The target is a copper chaperone from Chitinophagaceae, possibly a single domain of it.

Target sequence: MEILVFKTNLINTDHINHVKPVLNLHPLIIEWNVDLHDCDKILRVVAENIPAVEVEKILYDAGYVCEALK

Starting antibody Fv, with VH and VL each numbered sequentially: VH: EVQLVESGGGLVQPGGSLRLSCAASGFTFSLNLMVWVRQAPGKGLEWVAFIWFGESDKYYADTMKGRFTISRDNSKNTLYLQMNSLRAEDTAVYYCTRIRGQGDNKPVWGQGTLVTVSS VL: DIQMTQSPSSLSASVGDRVTITCSASSSVSYIYWYQQKPGKSPKPWIYRTSNLESGVPSRFSGSGSGTDFTLTISSLQPEDFATYYCQHLSYTSMTFGQGTKVEIK

Co-folded model of the target and the binder:
């Protein structure tokens, strides 16, 4: 189990609702949240060992920016 | 109603080929990890292959590598398994399934399609 | 790849008995799945993410465990619980089933 953290452009609840289905249906994602009060719109993902690029691709395919932070 | 329906099984000679299909309905196919699992007569469940949400991110059990190709067509809600160079030990019922995430998505298994590899 | 080892391979028990099936992973995993299969039928999803019962699963079933050791427990065995139970783990690159545990009713 690992925690992945991303900078995004998920700026409001409508964007969160847009990505919610794909994140909730992912069998390796245990939980996630978005800090809309952070200027970087931080997405935090708790998952069973998945590549950070998988999350970046999920958001990219939905039309959003997503960049892993170290 | 969520359904998965496998087809394409049958009797084939060793060295032959078959293409299995799994038609999906009642859920968002393109957002689900799709899986082939097989069961030889009287034996346990054995993973064959799975494919993530796109059409290119796919993985195989070591014993299937090089002989089987999993694919999906998200526009047709269909999962495929191309099986080449078939052997007697590939005789099994082949099931299509998906793995439950945390959403309201209720998992199902298909009824299976029988592949018999025999002279 | 993670290997999943179930114990016992089979068991025979009376109606009303408490039955425990174990599943051991070759290395630490976050959660596992359980399936029930009756002869001639497709497997049924039974317990997801270690401890969550699928809809329609009787409350006498429970799942628990963490790390490498997981259990499925039937608190009071019923005749309809005669089946084979499989544990399963998913990683990003592979899927592994346990070899199955056959539960027979005396």
């Amino acid at each position: 189990m690992e925690i992945l953290v991303f900078k995004t452009n998920l700026i409001n609840t409508d964007h969160i609702n847009h990505v919610k289905p794909v994140l909730n249906l992912h069998p390796l994602i245990i939980e996630w949240n978005v800090d809309l009060h952070d200027c970087d719109k931080i997405l935090r993902v708790v998952a069973e060992n998945i590549p950070a690029v998988e999350v970046e691709k999920i958001l990219y395919d939905a039309g959003y920016v997503c960049e892993a932070l170290k | 109603e969520v359904q998965l329906v496998e087809s394409g099984g049958g009797l084939v000679q060793p060295g032959g080929s078959l293409r299995l299909s799994c038609a999906a309905s009642g859920f968002t196919f393109s957002l689900n990890l799709m899986v082939w699992v097989r069961q030889a007569p009287g034996k346990g469940l054995e993973w064959v292959a799975f494919i993530w949400f796109g059409e290119s991110d796919k993985y195989y059990a070591d014993t299937m590598k090089g002989r089987f190709t999993i694919s999906r067509d998200n526009s047709k809600n269909t999962l495929y398994l191309q099986m080449n160079s078939l052997r007697a030990e590939d005789t099994a019922v082949y099931y299509c399934t998906r793995i439950r995430g945390q959403g309201d998505n209720k998992p199902v298994w298909g009824q299976g399609t029988l592949v018999t590899v025999s002279s | 790849d993670i290997q999943m080892t179930q114990s016992p391979s089979s068991l025979s028990a009376s109606v009303g008995d408490r039955v425990t099936i174990t599943c051991s992973a070759s290395s630490s995993v976050s959660y596992i799945y359980w399936y029930q299969q009756k002869p001639g039928k497709s497997p049924k999803p039974w317990i997801y993410r270690t401890s969550n019962l699928e809809s329609g699963v009787p409350s006498r079933f429970s799942g628990s465990g963490s790390g490498t050791d997981f259990t499925l427990t039937i608190s009071s065995l019923q005749p309809e619980d005669f089946a084979t139970y499989y544990c399963q783990h998913l990683s990003y690159t592979s899927m592994t089933f346990g070899q199955g545990t056959k539960v027979e009713i005396k």

Every structure here is computed, and every effect on binding comes from a calculation on the modelled interface, with no measurement behind it.

Our first candidate carries VH I99R, in CDR-H3, and predicted affinity decreases. The isoleucine rests against target P27, and so does the arginine, while VL S30 loses a hydrogen bond to target E48. A proline ring offers nothing to a positive charge, so a nonpolar neighbor probably suits it better. The starting design remains the parent.

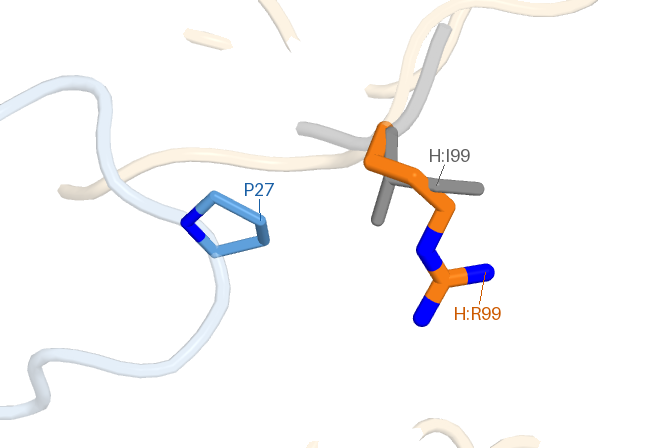
VH I99R beside target P27, with the old side chain gray, the new one orange and target residues blue. Throughout, dashed lines are the polar contacts of just the one model drawn; a bond that most other predictions lack is treated as absent in the text.

Next come VH W52T and VH N105Y, and predicted affinity decreases sharply. In the parent, W52 of CDR-H2 covers the target loop H26, P27 and L28, while N105 touches target L25. The candidate has no reliable modelled placement, so we cannot read its contacts. Threonine is much smaller than tryptophan, but either mutation could be responsible.

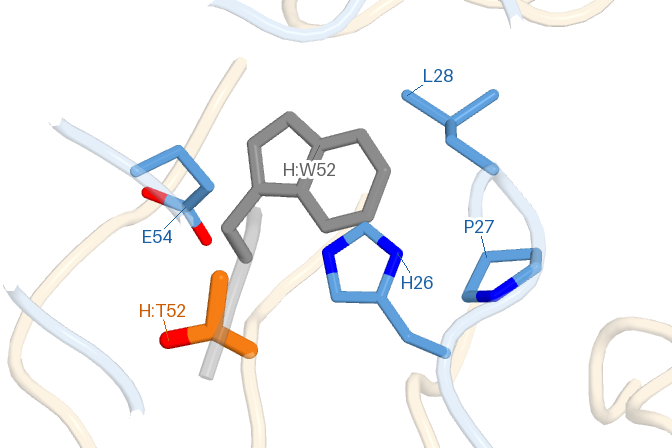
VH W52T with target H26, P27, L28 and E54.

Pairing VH L31Y with VH W52I also brings a large decrease in predicted affinity. The parent's L31, in CDR-H1, lies on a nonpolar helical patch formed by target P21, V22 and L25. Again the complex is uncertain, and again the tryptophan is gone, which makes it a suspect.

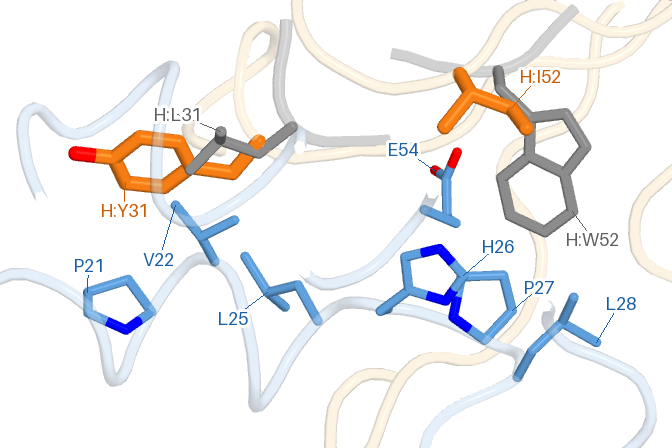
VH L31Y and W52I with target P21, V22, L25, H26, P27, L28 and E54.

With VH L33W and VH I99K, predicted affinity decreases steeply. Both original side chains touch target P27, and no dependable arrangement emerges without them. Extra bulk and a new charge around one small ring may be hard to accommodate, though we cannot separate the two.

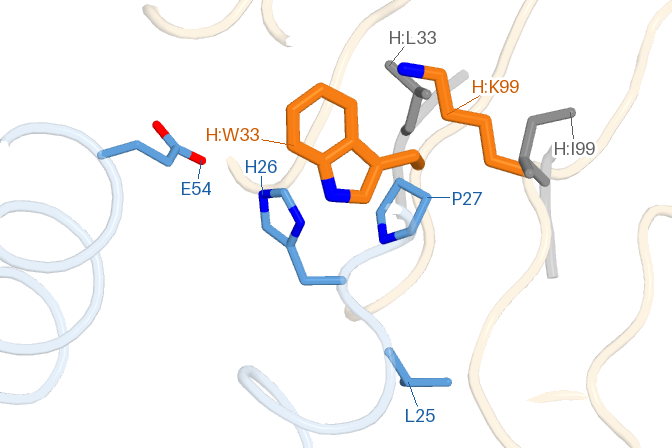
VH L33W and I99K with target L25, H26, P27 and E54.

Now take VH L31P with VL Y92F: a large decrease in predicted affinity. The proline keeps target V22 and L25 but loses P21. In CDR-L3, the phenylalanine still lies against target L28, P51 and E54, but lacks the hydroxyl that hydrogen-bonds to E54. Either loss could matter, and a new salt bridge from VH D57 to target K57 evidently does not compensate.

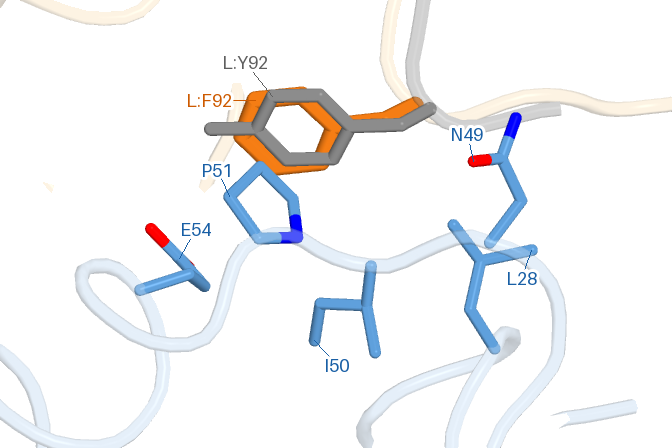
VL Y92F with target L28, N49, I50, P51 and E54.

The next candidate combines VH L31M with VL S30Y, Y31R and S91I, and its predicted affinity decreases. The methionine keeps the leucine's contacts, and VL position 91 still only grazes target L28. In CDR-L1, VL Y30 trades hydrogen bonds to target E48 for packing against M1, I30 and E48. VL R31 leaves target I30 and bonds to the backbone of P27. These exchanges are plausible causes, but none is isolated.

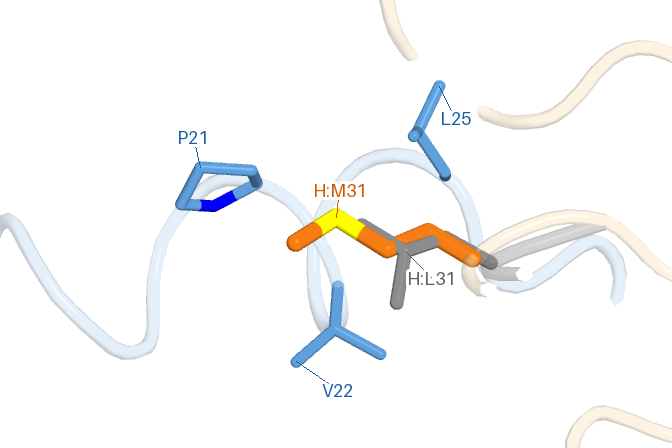
VH L31M with target P21, V22 and L25.

For VH W52N plus VL Y92K, predicted affinity decreases greatly, and the binder's position becomes uncertain. Both aromatic rings lie against target L28 in the parent. Lysine might in principle pair with target E54, but neither replacement offers a ring's broad surface.

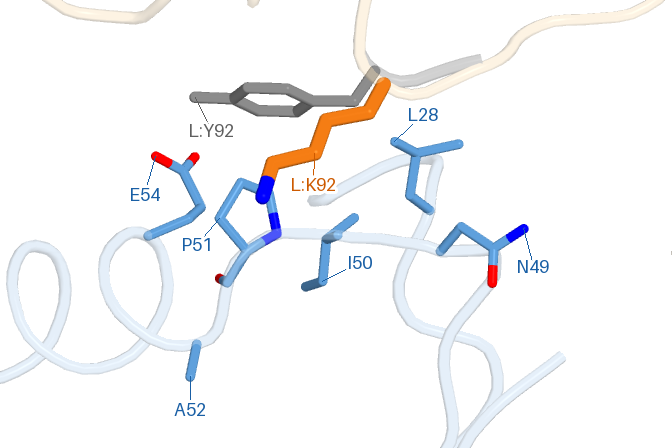
VL Y92K, laid onto the parent's pose, with target L28, N49, I50, P51, A52 and E54.

A large decrease in predicted affinity follows VH L33V together with VL Y33A, L90I and Y92S. In the parent, all of these sit at or near target P27 and L28, although VL Y33 hardly makes contact. Most of the replacements are smaller and may leave that loop poorly covered, but there is no trustworthy complex to check.

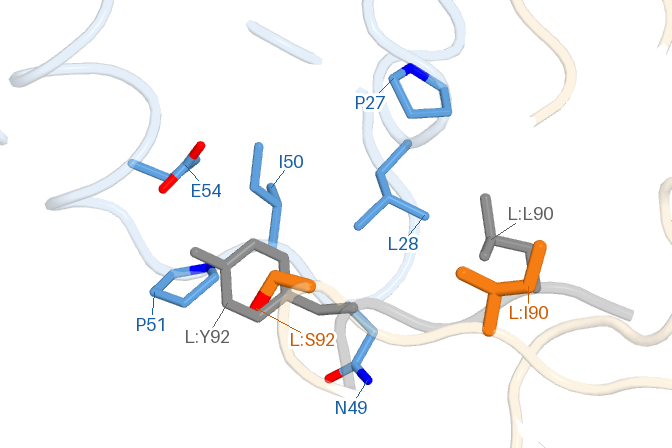
VL Y92S and L90I with target P27, L28, N49, I50, P51 and E54.

VH F53M with VL S30D leaves predicted affinity about the same. The methionine holds on to target H26 but loses V22. The aspartate gives up the serine's hydrogen bonds to target E48 and puts a negative charge beside it, yet it bonds to the backbone of target M1. Gains and losses may cancel, and we keep the parent.

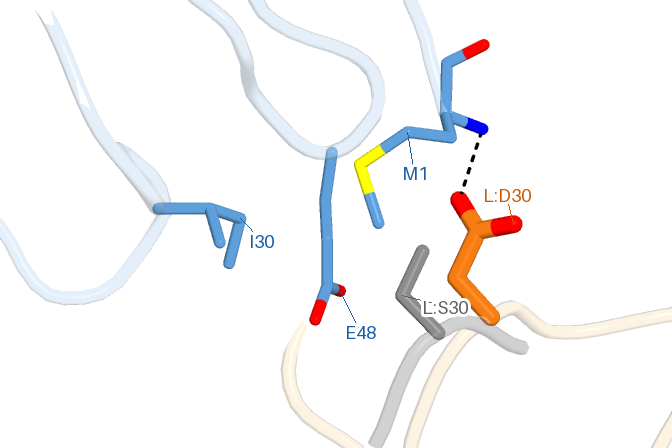
VL S30D with target M1, I30 and E48.

With VL M95L alone, predicted affinity decreases. Neither side chain at this CDR-L3 position touches the target consistently, so the contacts do not explain the result.

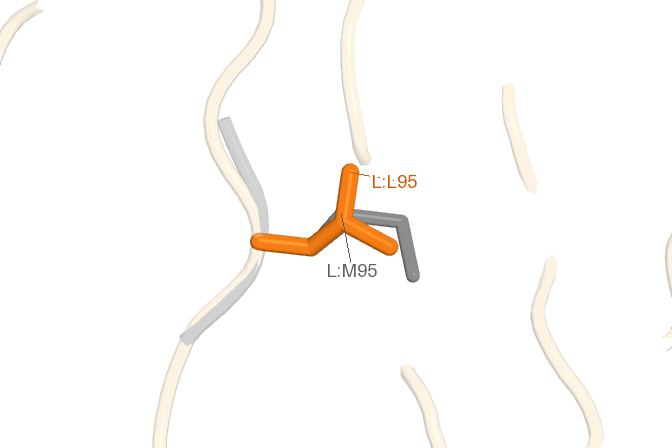
VL M95L, with no target residue close enough to draw.

Here is VH W52I by itself, and predicted affinity decreases dramatically. The tryptophan's contacts with target H26, P27 and L28 give way to a complex that cannot be placed with confidence. This time we can blame one mutation. Isoleucine is hydrophobic too, so the site probably needs the large, flat ring, a reading that also fits the threonine and asparagine candidates.

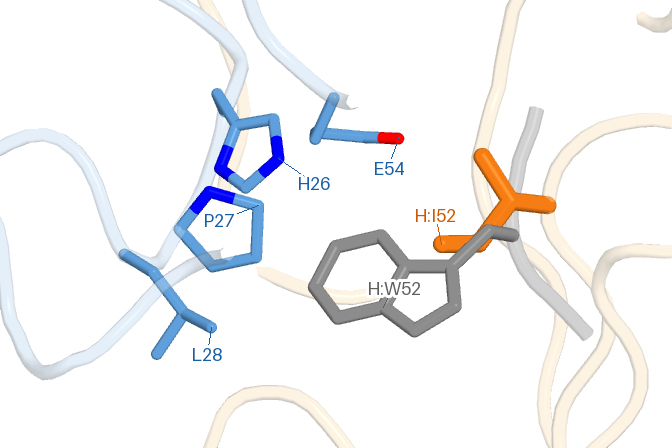
VH W52I, laid onto the parent's pose, with target H26, P27, L28 and E54.

We turn to VH E55L, in CDR-H2, and predicted affinity increases. The glutamate has no lasting contact, whereas the leucine settles against V53, E54 and K57 on a target helix. The backbone at VH positions 54 and 55 now hydrogen-bonds to target E54, and VH D57 no longer crowds that like charge. VL Y92 also gains target I50, while VH F53 loses V22. Replacing an acid with a nonpolar side chain probably eases the approach to this helix. This candidate becomes the parent.

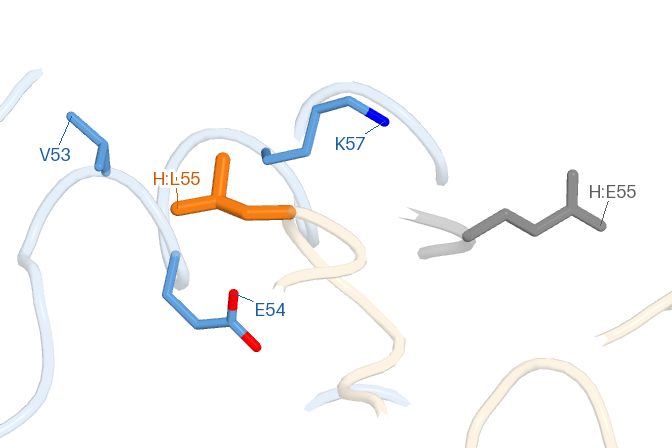
VH E55L, with the old binder laid onto the new pose, beside target V53, E54 and K57.

On that parent, VH L31Y with VL Y31L increases predicted affinity. The leucine at VH 31 had been reaching only target V22 and L25, and the larger tyrosine takes in P21 as well. The new VL leucine keeps target I30 but lets go of M1. Meanwhile VH F53 regains target V22, and VL R49 swaps packing on target I30 for a bond to its backbone. Fuller coverage of the nonpolar patch may help, but the credit belongs to the pair, and both carry forward.

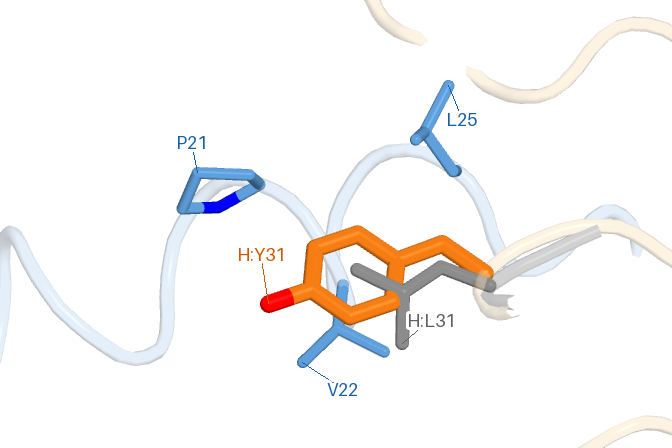
VH L31Y with target P21, V22 and L25.

Predicted affinity decreases heavily with VH Y31R and VL R49P. The new arginine abandons most of the helical patch, only brushing target V22. In CDR-L2, proline cannot supply the hydrogen bonds that VL R49 made to the backbone of target I29 and I30. VH L55 also slips off target E54 and K57. Both mutations remove contacts, so both may contribute.

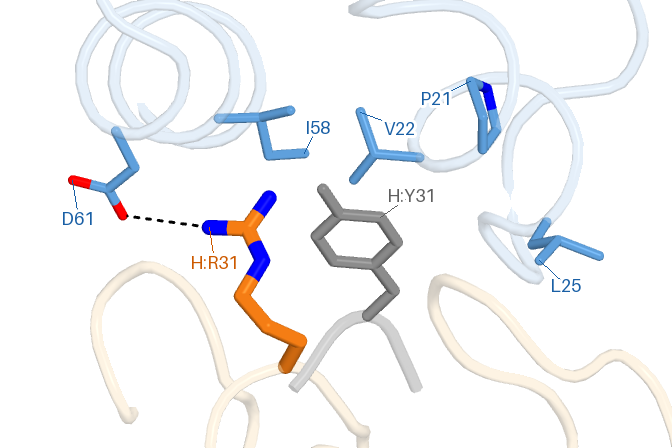
VH Y31R with target P21, V22, L25, I58 and D61.

The single mutation VH Q102K, in CDR-H3, decreases predicted affinity. Lysine preserves the packing and the backbone hydrogen bond with target N24, but the glutamine's bond to the backbone of target I29 disappears. The neutral amide appears to fit here better than a longer, charged side chain.

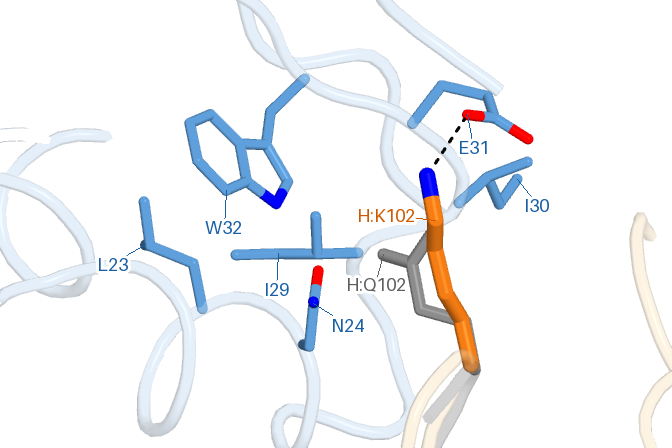
VH Q102K with target L23, N24, I29, I30, E31 and W32.

Now we combine VH Y31P, N32P, G54Y and R100L, and predicted affinity increases. VH P31 leaves the helical patch, but VH F29 picks up target P21 and V22. VH P32 covers target L25, H26 and P27, where the asparagine only skimmed L25. VH Y54 trades the glycine's backbone bond for packing along target E54, K57, I58 and D61.

VH L100 meets target L25, where the arginine merely grazed P27, and VH G101 forms a backbone hydrogen bond with L25. VH L33 and F53 lose their contacts. Broader packing is a likely reason for the gain, though no single mutation can claim it. Notice that proline at VH 31 appeared earlier in a much poorer candidate, so its company seems to matter. The whole set enters the new parent.

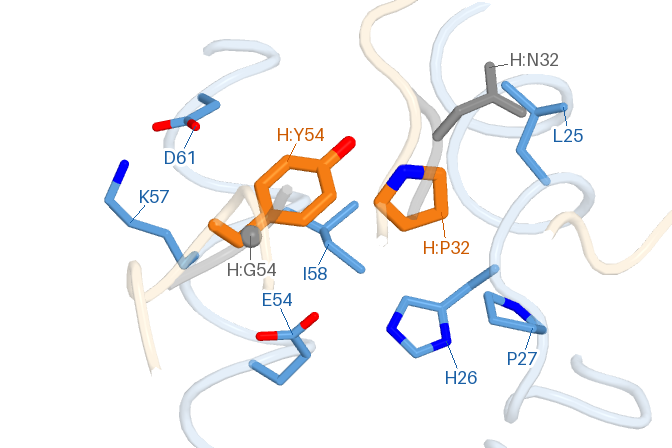
VH G54Y and N32P with target L25, H26, P27, E54, K57, I58 and D61.

With VH F29Y and VL L90K, predicted affinity is essentially unchanged. The tyrosine covers target P21, V22 and L25, as the phenylalanine does. The lysine largely withdraws from target P27 and L28, and VL Y33 loses its bond to the P27 backbone, while VH L33 returns to that proline. These shifts may offset each other, and the parent stays.

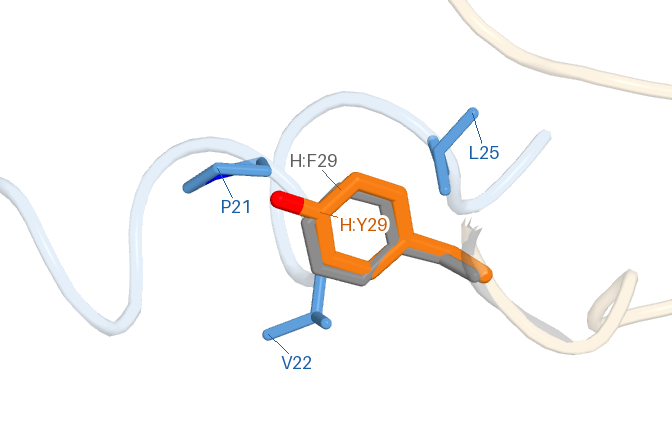
VH F29Y with target P21, V22 and L25.

That parent is our best design, with a confidently modelled interface and a large increase in predicted affinity over the start. It carries VH L31P, N32P, G54Y, E55L and R100L, plus VL Y31L.

Final sequence: VH: EVQLVESGGGLVQPGGSLRLSCAASGFTFSPPLMVWVRQAPGKGLEWVAFIWFYLSDKYYADTMKGRFTISRDNSKNTLYLQMNSLRAEDTAVYYCTRILGQGDNKPVWGQGTLVTVSS VL: DIQMTQSPSSLSASVGDRVTITCSASSSVSLIYWYQQKPGKSPKPWIYRTSNLESGVPSRFSGSGSGTDFTLTISSLQPEDFATYYCQHLSYTSMTFGQGTKVEIK

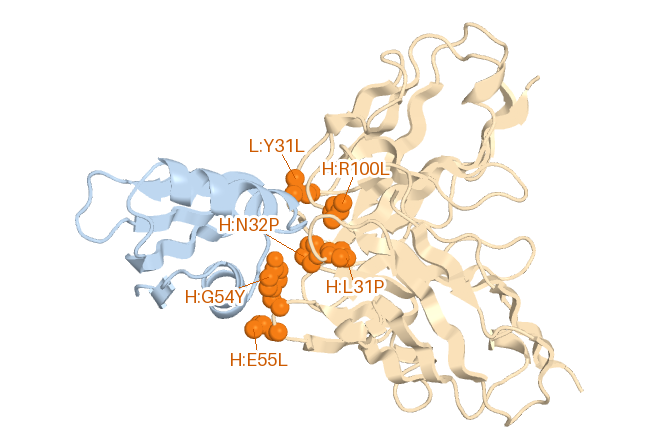
The final complex, with the target pale blue, the binder pale orange and side chains that differ from the start as orange spheres.

So what does this target want? The predictions favor enclosing its H26, P27 and L28 loop with rings and nonpolar side chains. VH W52 has the clearest support, joined by VH P32, VH I99 and VL Y92. They also favor covering the target's P21, V22 and L25 patch, here with an aromatic at VH 29 and a leucine at VH 100. Along the target helix from V53 to D61, they favor leucine at VH 55 and, within the combination tested, tyrosine at VH 54.

Around that core, the preferred designs keep hydrogen-bonding groups: VL R49 for the backbone at target I30, the VL Y92 hydroxyl for target E54, and glutamine at VH 102 near target N24 and I29. The predictions argue against shrinking VH W52, putting a positive charge at VH 99 or 102, restoring the acid at VH 55, or assuming that a position without contacts, such as VL M95, is free to change.